Nanobody mutants modelled against a Thalassotalea 2H phosphoesterase

The target was the Swiss Army Knife 2H phosphoesterase domain-containing protein from Thalassotalea.

Target sequence: MTYRLLSATLTALIVLTSYSVIGQVKTQTHSQEQEQPIARALKDNSEKVFSISEDKNFSHWLTIKPVELKDNSGLVYLGGRISQAQVDKYLAQMKTHLGDDYDTFRQNQGARDHYSFHLTLINPYEYQTIDTSKLDLAKGIAVELLGLGRVSNDKHTAYYVVAHSPEGQYFRQQVKLGHKDFHVTLGFNQSDVYDRGKGRDTLLKN

Starting nanobody, numbered sequentially rather than by an antibody scheme: QVQLQESGGGLVQAGGSLRLSCAASGSISSSNLMGWYRQAPGKQREFVAISNLGTPNYAGSVKGRFTISRDNAKNTVYLQMNSLEPEDTAVYYCNVYKLEFPYWGQGTQVTVSA

All structures and binding effects described here were computed, and none was measured.

Mutant 1. Changing the nanobody's Asn52 to Thr, Leu53 to Tyr and Asn57 to Tyr, all in CDR2, lowered predicted affinity. In the starting design, Asn52 hydrogen-bonded to target Thr129, Asn57 lay against Thr129 and bonded to the backbone of target Gln128, and Leu53 only grazed target Lys176. Losing the amide bonds may have contributed, but the mutant could not be placed reliably and was dropped.

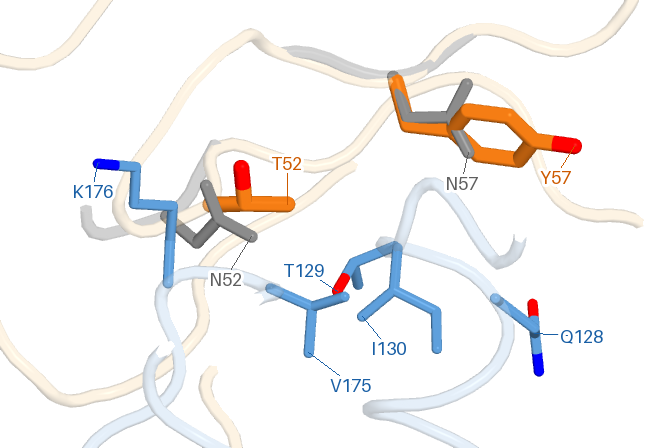
Asn57 to Tyr and Asn52 to Thr near target Gln128, Thr129 and Lys176, with old side chains gray, new ones orange and target residues blue. Throughout, dashed lines are the polar contacts of just the one model drawn; the text counts only contacts that most of the models share.

Mutant 2. With Asn57 to Gln in CDR2, and Leu99 to Val and Glu100 to Phe in CDR3, the mutant scored below the starting design. Leu99 had rested on target Asp195 and Arg196. Glu100 had formed a salt bridge with target Lys180, a hydrogen bond to target Asn123, and both packing and a backbone hydrogen bond with target Tyr194. Phenylalanine cannot pair with a lysine's charge, a plausible cost, although the new pose was uncertain.

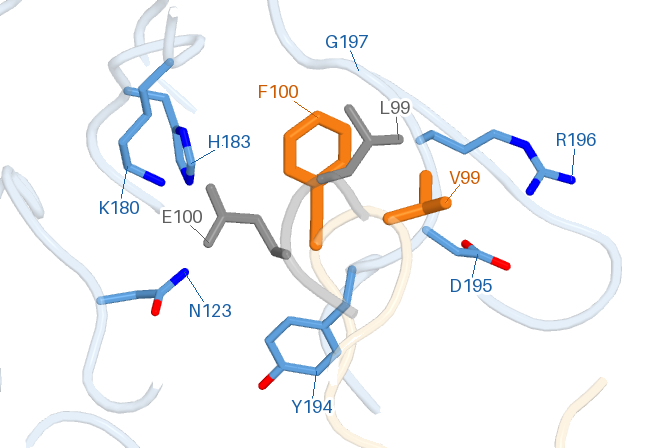
Glu100 to Phe and Leu99 to Val near target Asn123, Lys180, Tyr194 and Arg196.

Mutant 3. The combination of Leu53 to Phe, Leu99 to Glu and Pro102 to Gln was inferior by the score. It put an acid where leucine had met target Asp195 and Arg196, and removed the CDR3 proline that lay against target Tyr125. Repulsion from Asp195 or lost ring packing could be responsible, but no dependable model of the complex emerged.

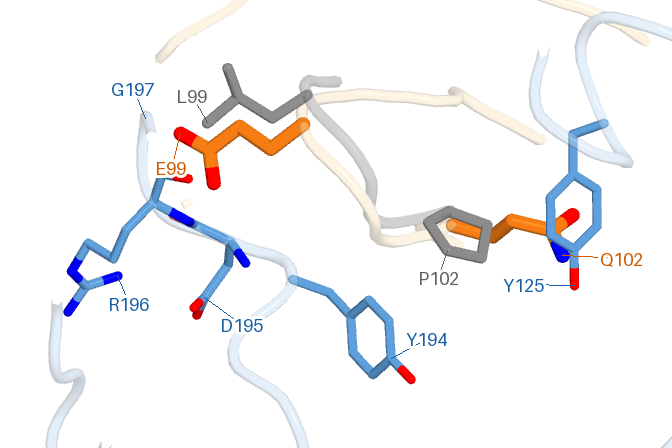
Leu99 to Glu and Pro102 to Gln near target Tyr125, Asp195 and Arg196.

Mutant 4. Leu99 to Met alone left predicted affinity about the same. Methionine is nonpolar and close to leucine in size, so it might cover target Asp195 and Arg196 similarly, though its contacts were unresolved. The starting design remained the current lead.

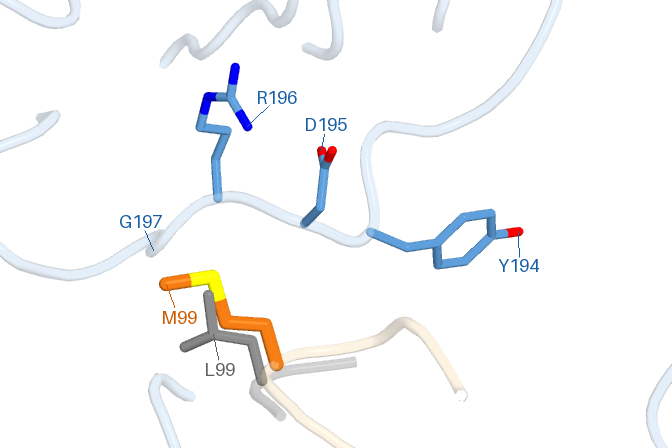
Leu99 to Met near target Asp195 and Arg196.

Mutant 5. Predicted affinity was lower after Ile50 to Val, Gly54 to Pro and Asn57 to Phe, all in CDR2. Valine shortened a side chain that had touched target Thr129, and phenylalanine could not repeat Asn57's bond to the target Gln128 backbone. Proline probably restricted the loop where glycine had brushed target Lys176. Without a trustworthy pose, these effects could not be separated.

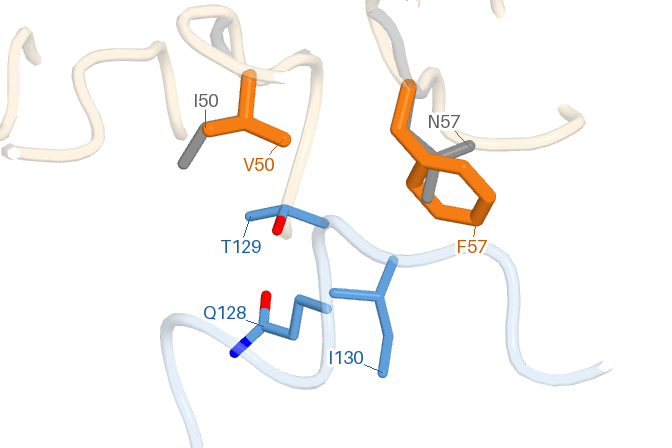
Asn57 to Phe and Ile50 to Val near target Gln128, Thr129 and Ile130.

Mutant 6. Leu33 to Lys in CDR1, together with Glu100 to Tyr and Pro102 to Phe, scored below the current lead. Leu33 had leaned on target Glu126, where lysine might offer a charge pair, and Pro102 on target Tyr125, where phenylalanine might stack. Neither contact could be confirmed because the placement was doubtful, and tyrosine gave up the charge that had paired with target Lys180.

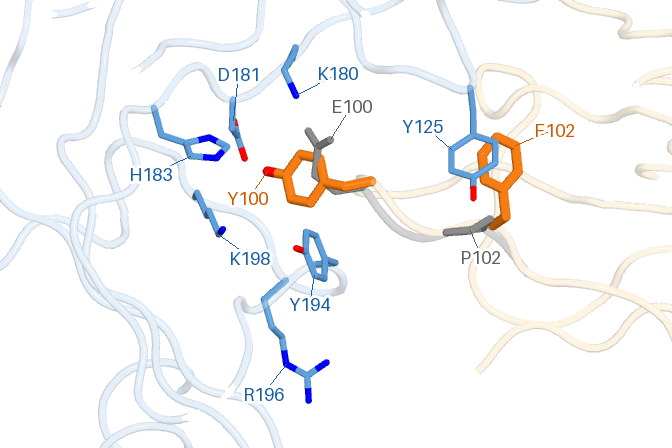
Glu100 to Tyr and Pro102 to Phe near target Tyr125, Lys180 and Tyr194.

Mutant 7. Pro56 to Ala in CDR2 gave higher predicted affinity. Neither residue held a stable contact with the target, so direct contacts did not explain the gain. The nanobody shifted on the target, perhaps because removing the proline ring freed the loop backbone. This mutant became the current lead.

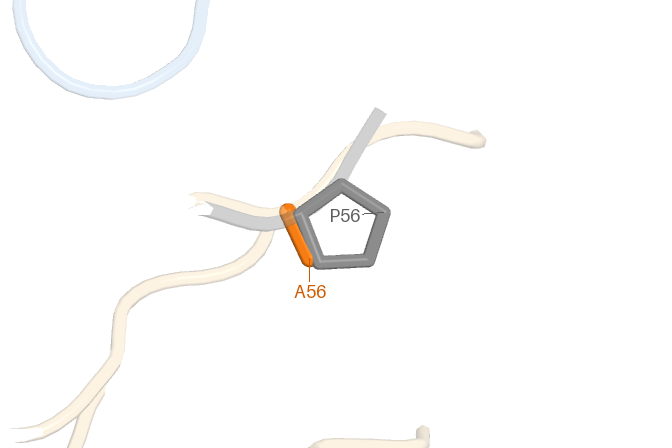
Pro56 to Ala, with no target residue near enough to be drawn.

Mutant 8. Tyr58 to Ser, Glu100 to Gln and Pro102 to Met together scored far below the current lead. In the shifted pose, neither Tyr58 in CDR2 nor Pro102 touched the target consistently, whereas Glu100 still paired with target Lys180 and lay on target Tyr194. Glutamine keeps glutamate's shape without its charge, which suggested that the salt bridge mattered. The other mutations may have disturbed the loops, and the binding mode was unresolved.

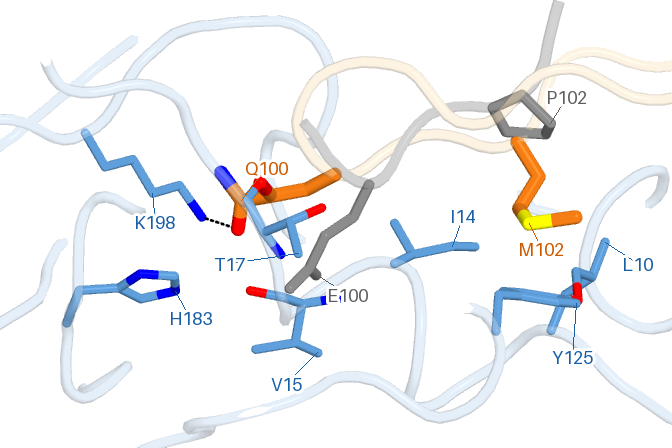
Glu100 to Gln and Pro102 to Met near target Tyr125, His183 and Lys198.

Mutant 9. The mutant carrying Leu33 to Tyr, Leu53 to Asp and Tyr97 to Phe was inferior by the score. Leu33 had sat against target Tyr125 and Glu126, with Tyr97 of CDR3 also on Tyr125, so a larger ring at 33 may have crowded this helical patch. Aspartate could in principle attract target Lys176, which Leu53 had scarcely reached, but the model was too uncertain to show this.

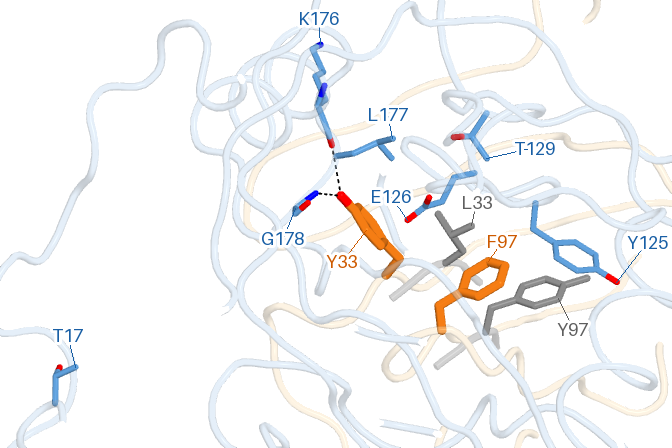
Leu33 to Tyr and Tyr97 to Phe near target Tyr125, Glu126 and Thr129.

Mutant 10. On its own, Asn52 to Thr lowered predicted affinity. Asn52 had both hydrogen-bonded to target Thr129 and nestled against it. Threonine is shorter and branches near the backbone, so it may not have reproduced that bond in this loop arrangement. Its actual position could not be established.

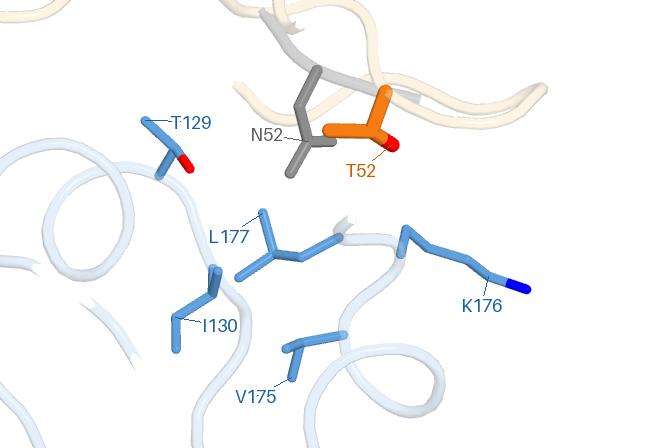
Asn52 to Thr near target Thr129 and Lys176.

Mutant 11. Predicted affinity was much lower with Leu99 to Val, Glu100 to Leu and Pro102 to Met. Valine offered less reach toward target Asp195 and Arg196, and leucine at 100 had no charge for target Lys180. Added nonpolar bulk at 100 and 102 apparently did not compensate, though no reliable pose was available to check.

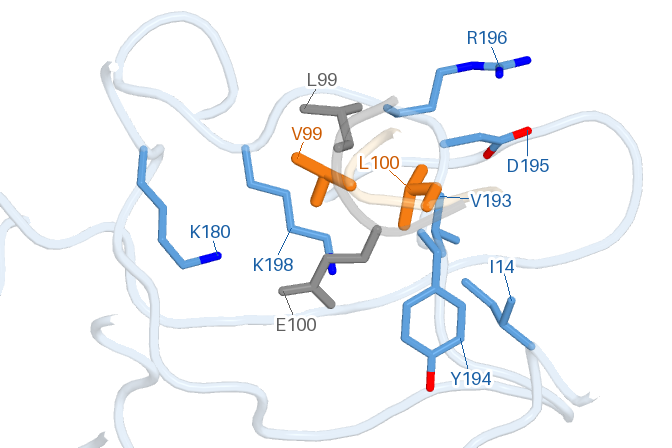
Glu100 to Leu and Leu99 to Val near target Lys180, Tyr194, Asp195 and Arg196.

Mutant 12. The single mutation Asn52 to Ile scored far below the current lead. Isoleucine branches like threonine but is bulkier and has no polar group to bond with target Thr129. Although the complex was poorly defined, the larger drop than with threonine suggested that this position preferred a small polar side chain.

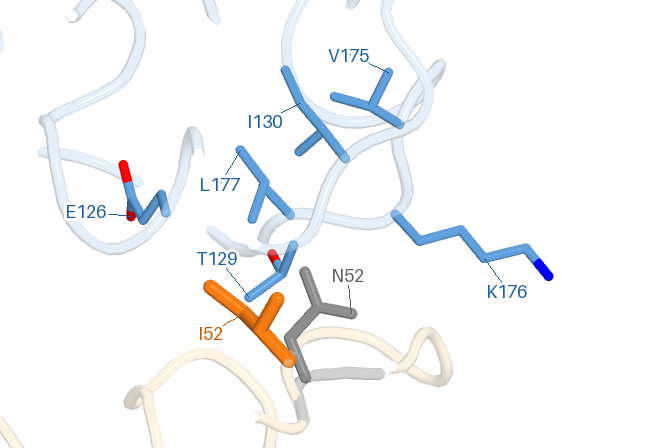
Asn52 to Ile near target Glu126, Thr129 and Lys176.

Mutant 13. Ile50 to His, Glu100 to Met and Phe101 to Tyr made the design far inferior by the score. Ile50 had fitted against target Gln128 and Thr129, and Phe101 in CDR3 against target Tyr194 and Asp195. Both positions became more polar, while methionine removed the salt bridge to target Lys180. Any of these could have contributed, and the mutant's orientation remained in doubt.

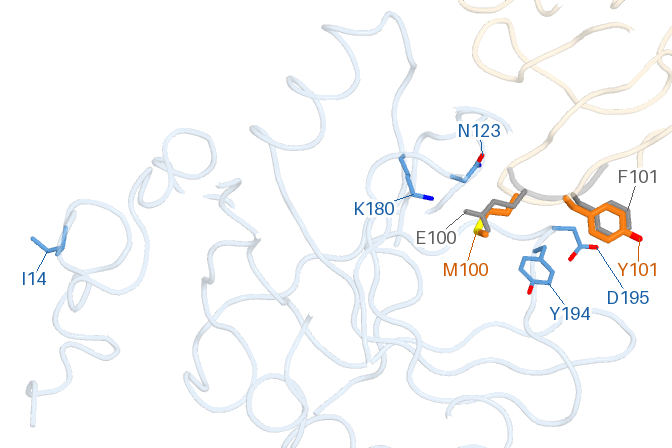
Glu100 to Met and Phe101 to Tyr near target Lys180, Tyr194 and Asp195.

Mutant 14. With Ser31 to Asp in CDR1, Tyr97 to His and Glu100 to Gly, the mutant scored about level with the current lead. It adopted a different pose, in which His97 met target Glu126 as well as Tyr125, while position 31 still had no persistent contact. Gly100 hydrogen-bonded through its backbone to target Asn123 and Lys180, which may have offset the lost salt bridge. These mutations were not kept.

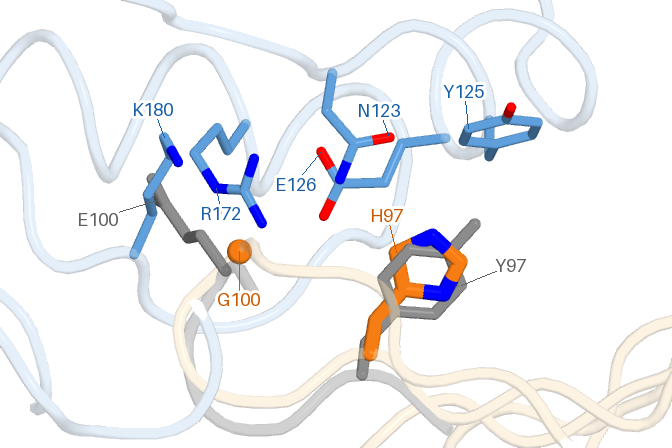
Glu100 to Gly and Tyr97 to His near target Asn123, Tyr125, Glu126 and Lys180.

Mutant 15. Thr55 to Gln, Leu99 to Met and Pro102 to Gln gave much lower predicted affinity. Thr55 in CDR2 had hydrogen-bonded to the target Thr129 backbone, and the longer glutamine may have fitted poorly there. Met99 had been neutral in the starting design, which pointed tentatively to the other mutations. Pro102 had no lasting contact but may have shaped CDR3. The new contacts could not be determined.

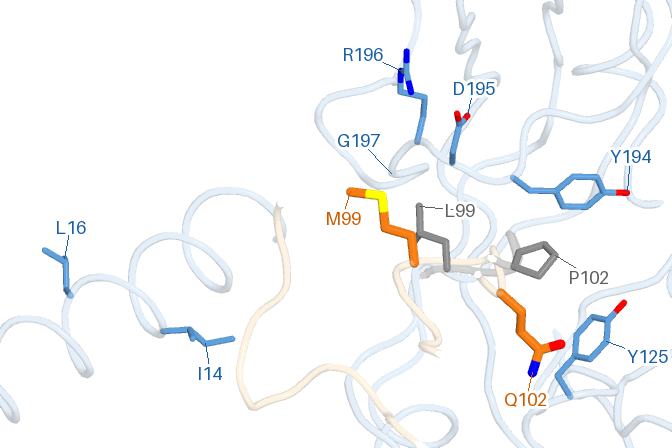
Leu99 to Met and Pro102 to Gln near target Tyr125, Asp195 and Arg196.

Mutant 16. Asn52 to Thr, Gly54 to Leu and Tyr97 to Ile together scored above the current lead. Thr52 touched target Thr129 without the earlier hydrogen bond, Ile97 preserved nonpolar contact with target Tyr125, and Leu54, like glycine, had no stable partner. The nanobody moved, bringing framework Tyr37 onto target Tyr125 and Phe47 onto target Gln128, while Glu100 lost its packing on target Tyr194 and Phe101 left target Asp195. Since Thr52 alone had been unfavorable, the gain probably depended on its companions and the new fit. All three mutations were carried forward.

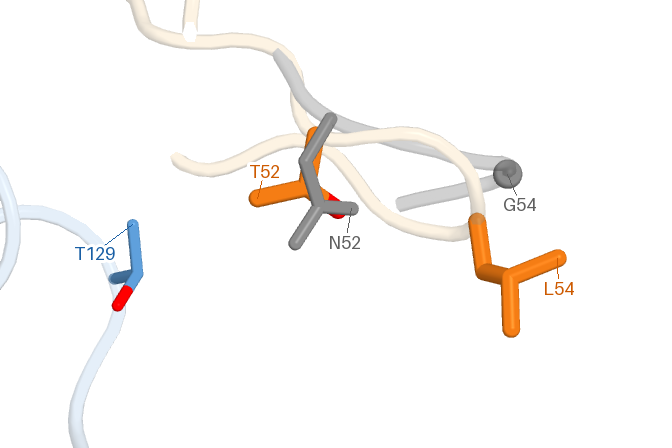
Asn52 to Thr and Gly54 to Leu, with target Thr129.

Mutant 17. After Ser31 to Asp, Thr55 to Gly and Phe101 to Lys, predicted affinity was much higher. Phe101 had lain against target Ala8, Leu10 and Tyr194, whereas lysine only skimmed Tyr194. Thr55 had by then lost its target contact, and the glycine replacing it just reached target Lys176. Asp31, like serine, had no steady partner. As the pose shifted, Tyr37 left target Tyr125 to hydrogen-bond with target Gln128, Phe47 moved from Gln128 to target Thr129, and Ile50 lost contact with Gln128. Thr52 gained a hydrogen bond to the target Lys176 backbone. The benefit therefore seemed to come from reseating the nanobody, though no single mutation could be credited. All three were kept.

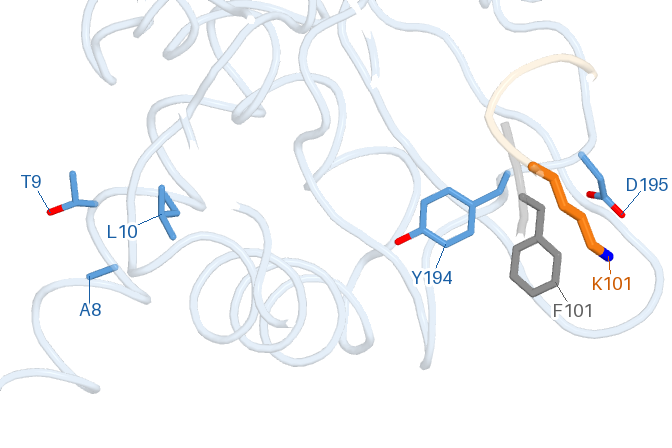
Phe101 to Lys near target Ala8, Leu10 and Tyr194.

Mutant 17 was the best design overall and scored far above the start, with a confidently predicted interface. It carried Ser31 to Asp, Asn52 to Thr, Gly54 to Leu, Thr55 to Gly, Pro56 to Ala, Tyr97 to Ile and Phe101 to Lys.

Final nanobody: QVQLQESGGGLVQAGGSLRLSCAASGSISSDNLMGWYRQAPGKQREFVAISTLLGANYAGSVKGRFTISRDNAKNTVYLQMNSLEPEDTAVYYCNVIKLEKPYWGQGTQVTVSA

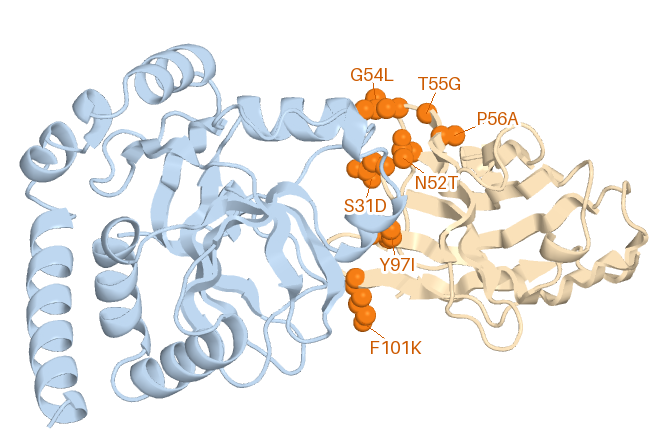
The whole final complex, with the target pale blue, the nanobody pale orange and side chains that differ from the start as orange spheres.

In CDR3, the predictions favored an acid at 100, where glutamate paired with target Lys180, hydrogen-bonded to target Asn123, and met target Tyr194 through packing and a backbone bond. They also favored a medium-sized nonpolar residue at 99, where leucine covered target Asp195 and Arg196 and bonded through its backbone to Asn123. Compact nonpolar residues suited target Tyr125, which was met by the nanobody's Ile97 and Pro102, with Ile97 also reaching target Glu126.

Around target Gln128 and Thr129, the predictions favored mixed chemistry: the nanobody's Tyr37 bonded to Gln128, Phe47 and Ile50 lay against Thr129, and Asn57 bonded to the Thr129 backbone. Near target Lys176, they favored a proline-free CDR2 with small polar Thr52 bonding to the lysine's backbone, Ala56 bonding through its own backbone, and Leu54 covering target Gln173 and Lys176.

The clearest thing to avoid was a bulky nonpolar residue at nanobody position 52, and even threonine there was favored only in combination. Replacing Glu100 with a sizeable uncharged side chain, or replacing Asn57 or Pro102, always accompanied lower predicted affinity, although these mutations were never tested alone.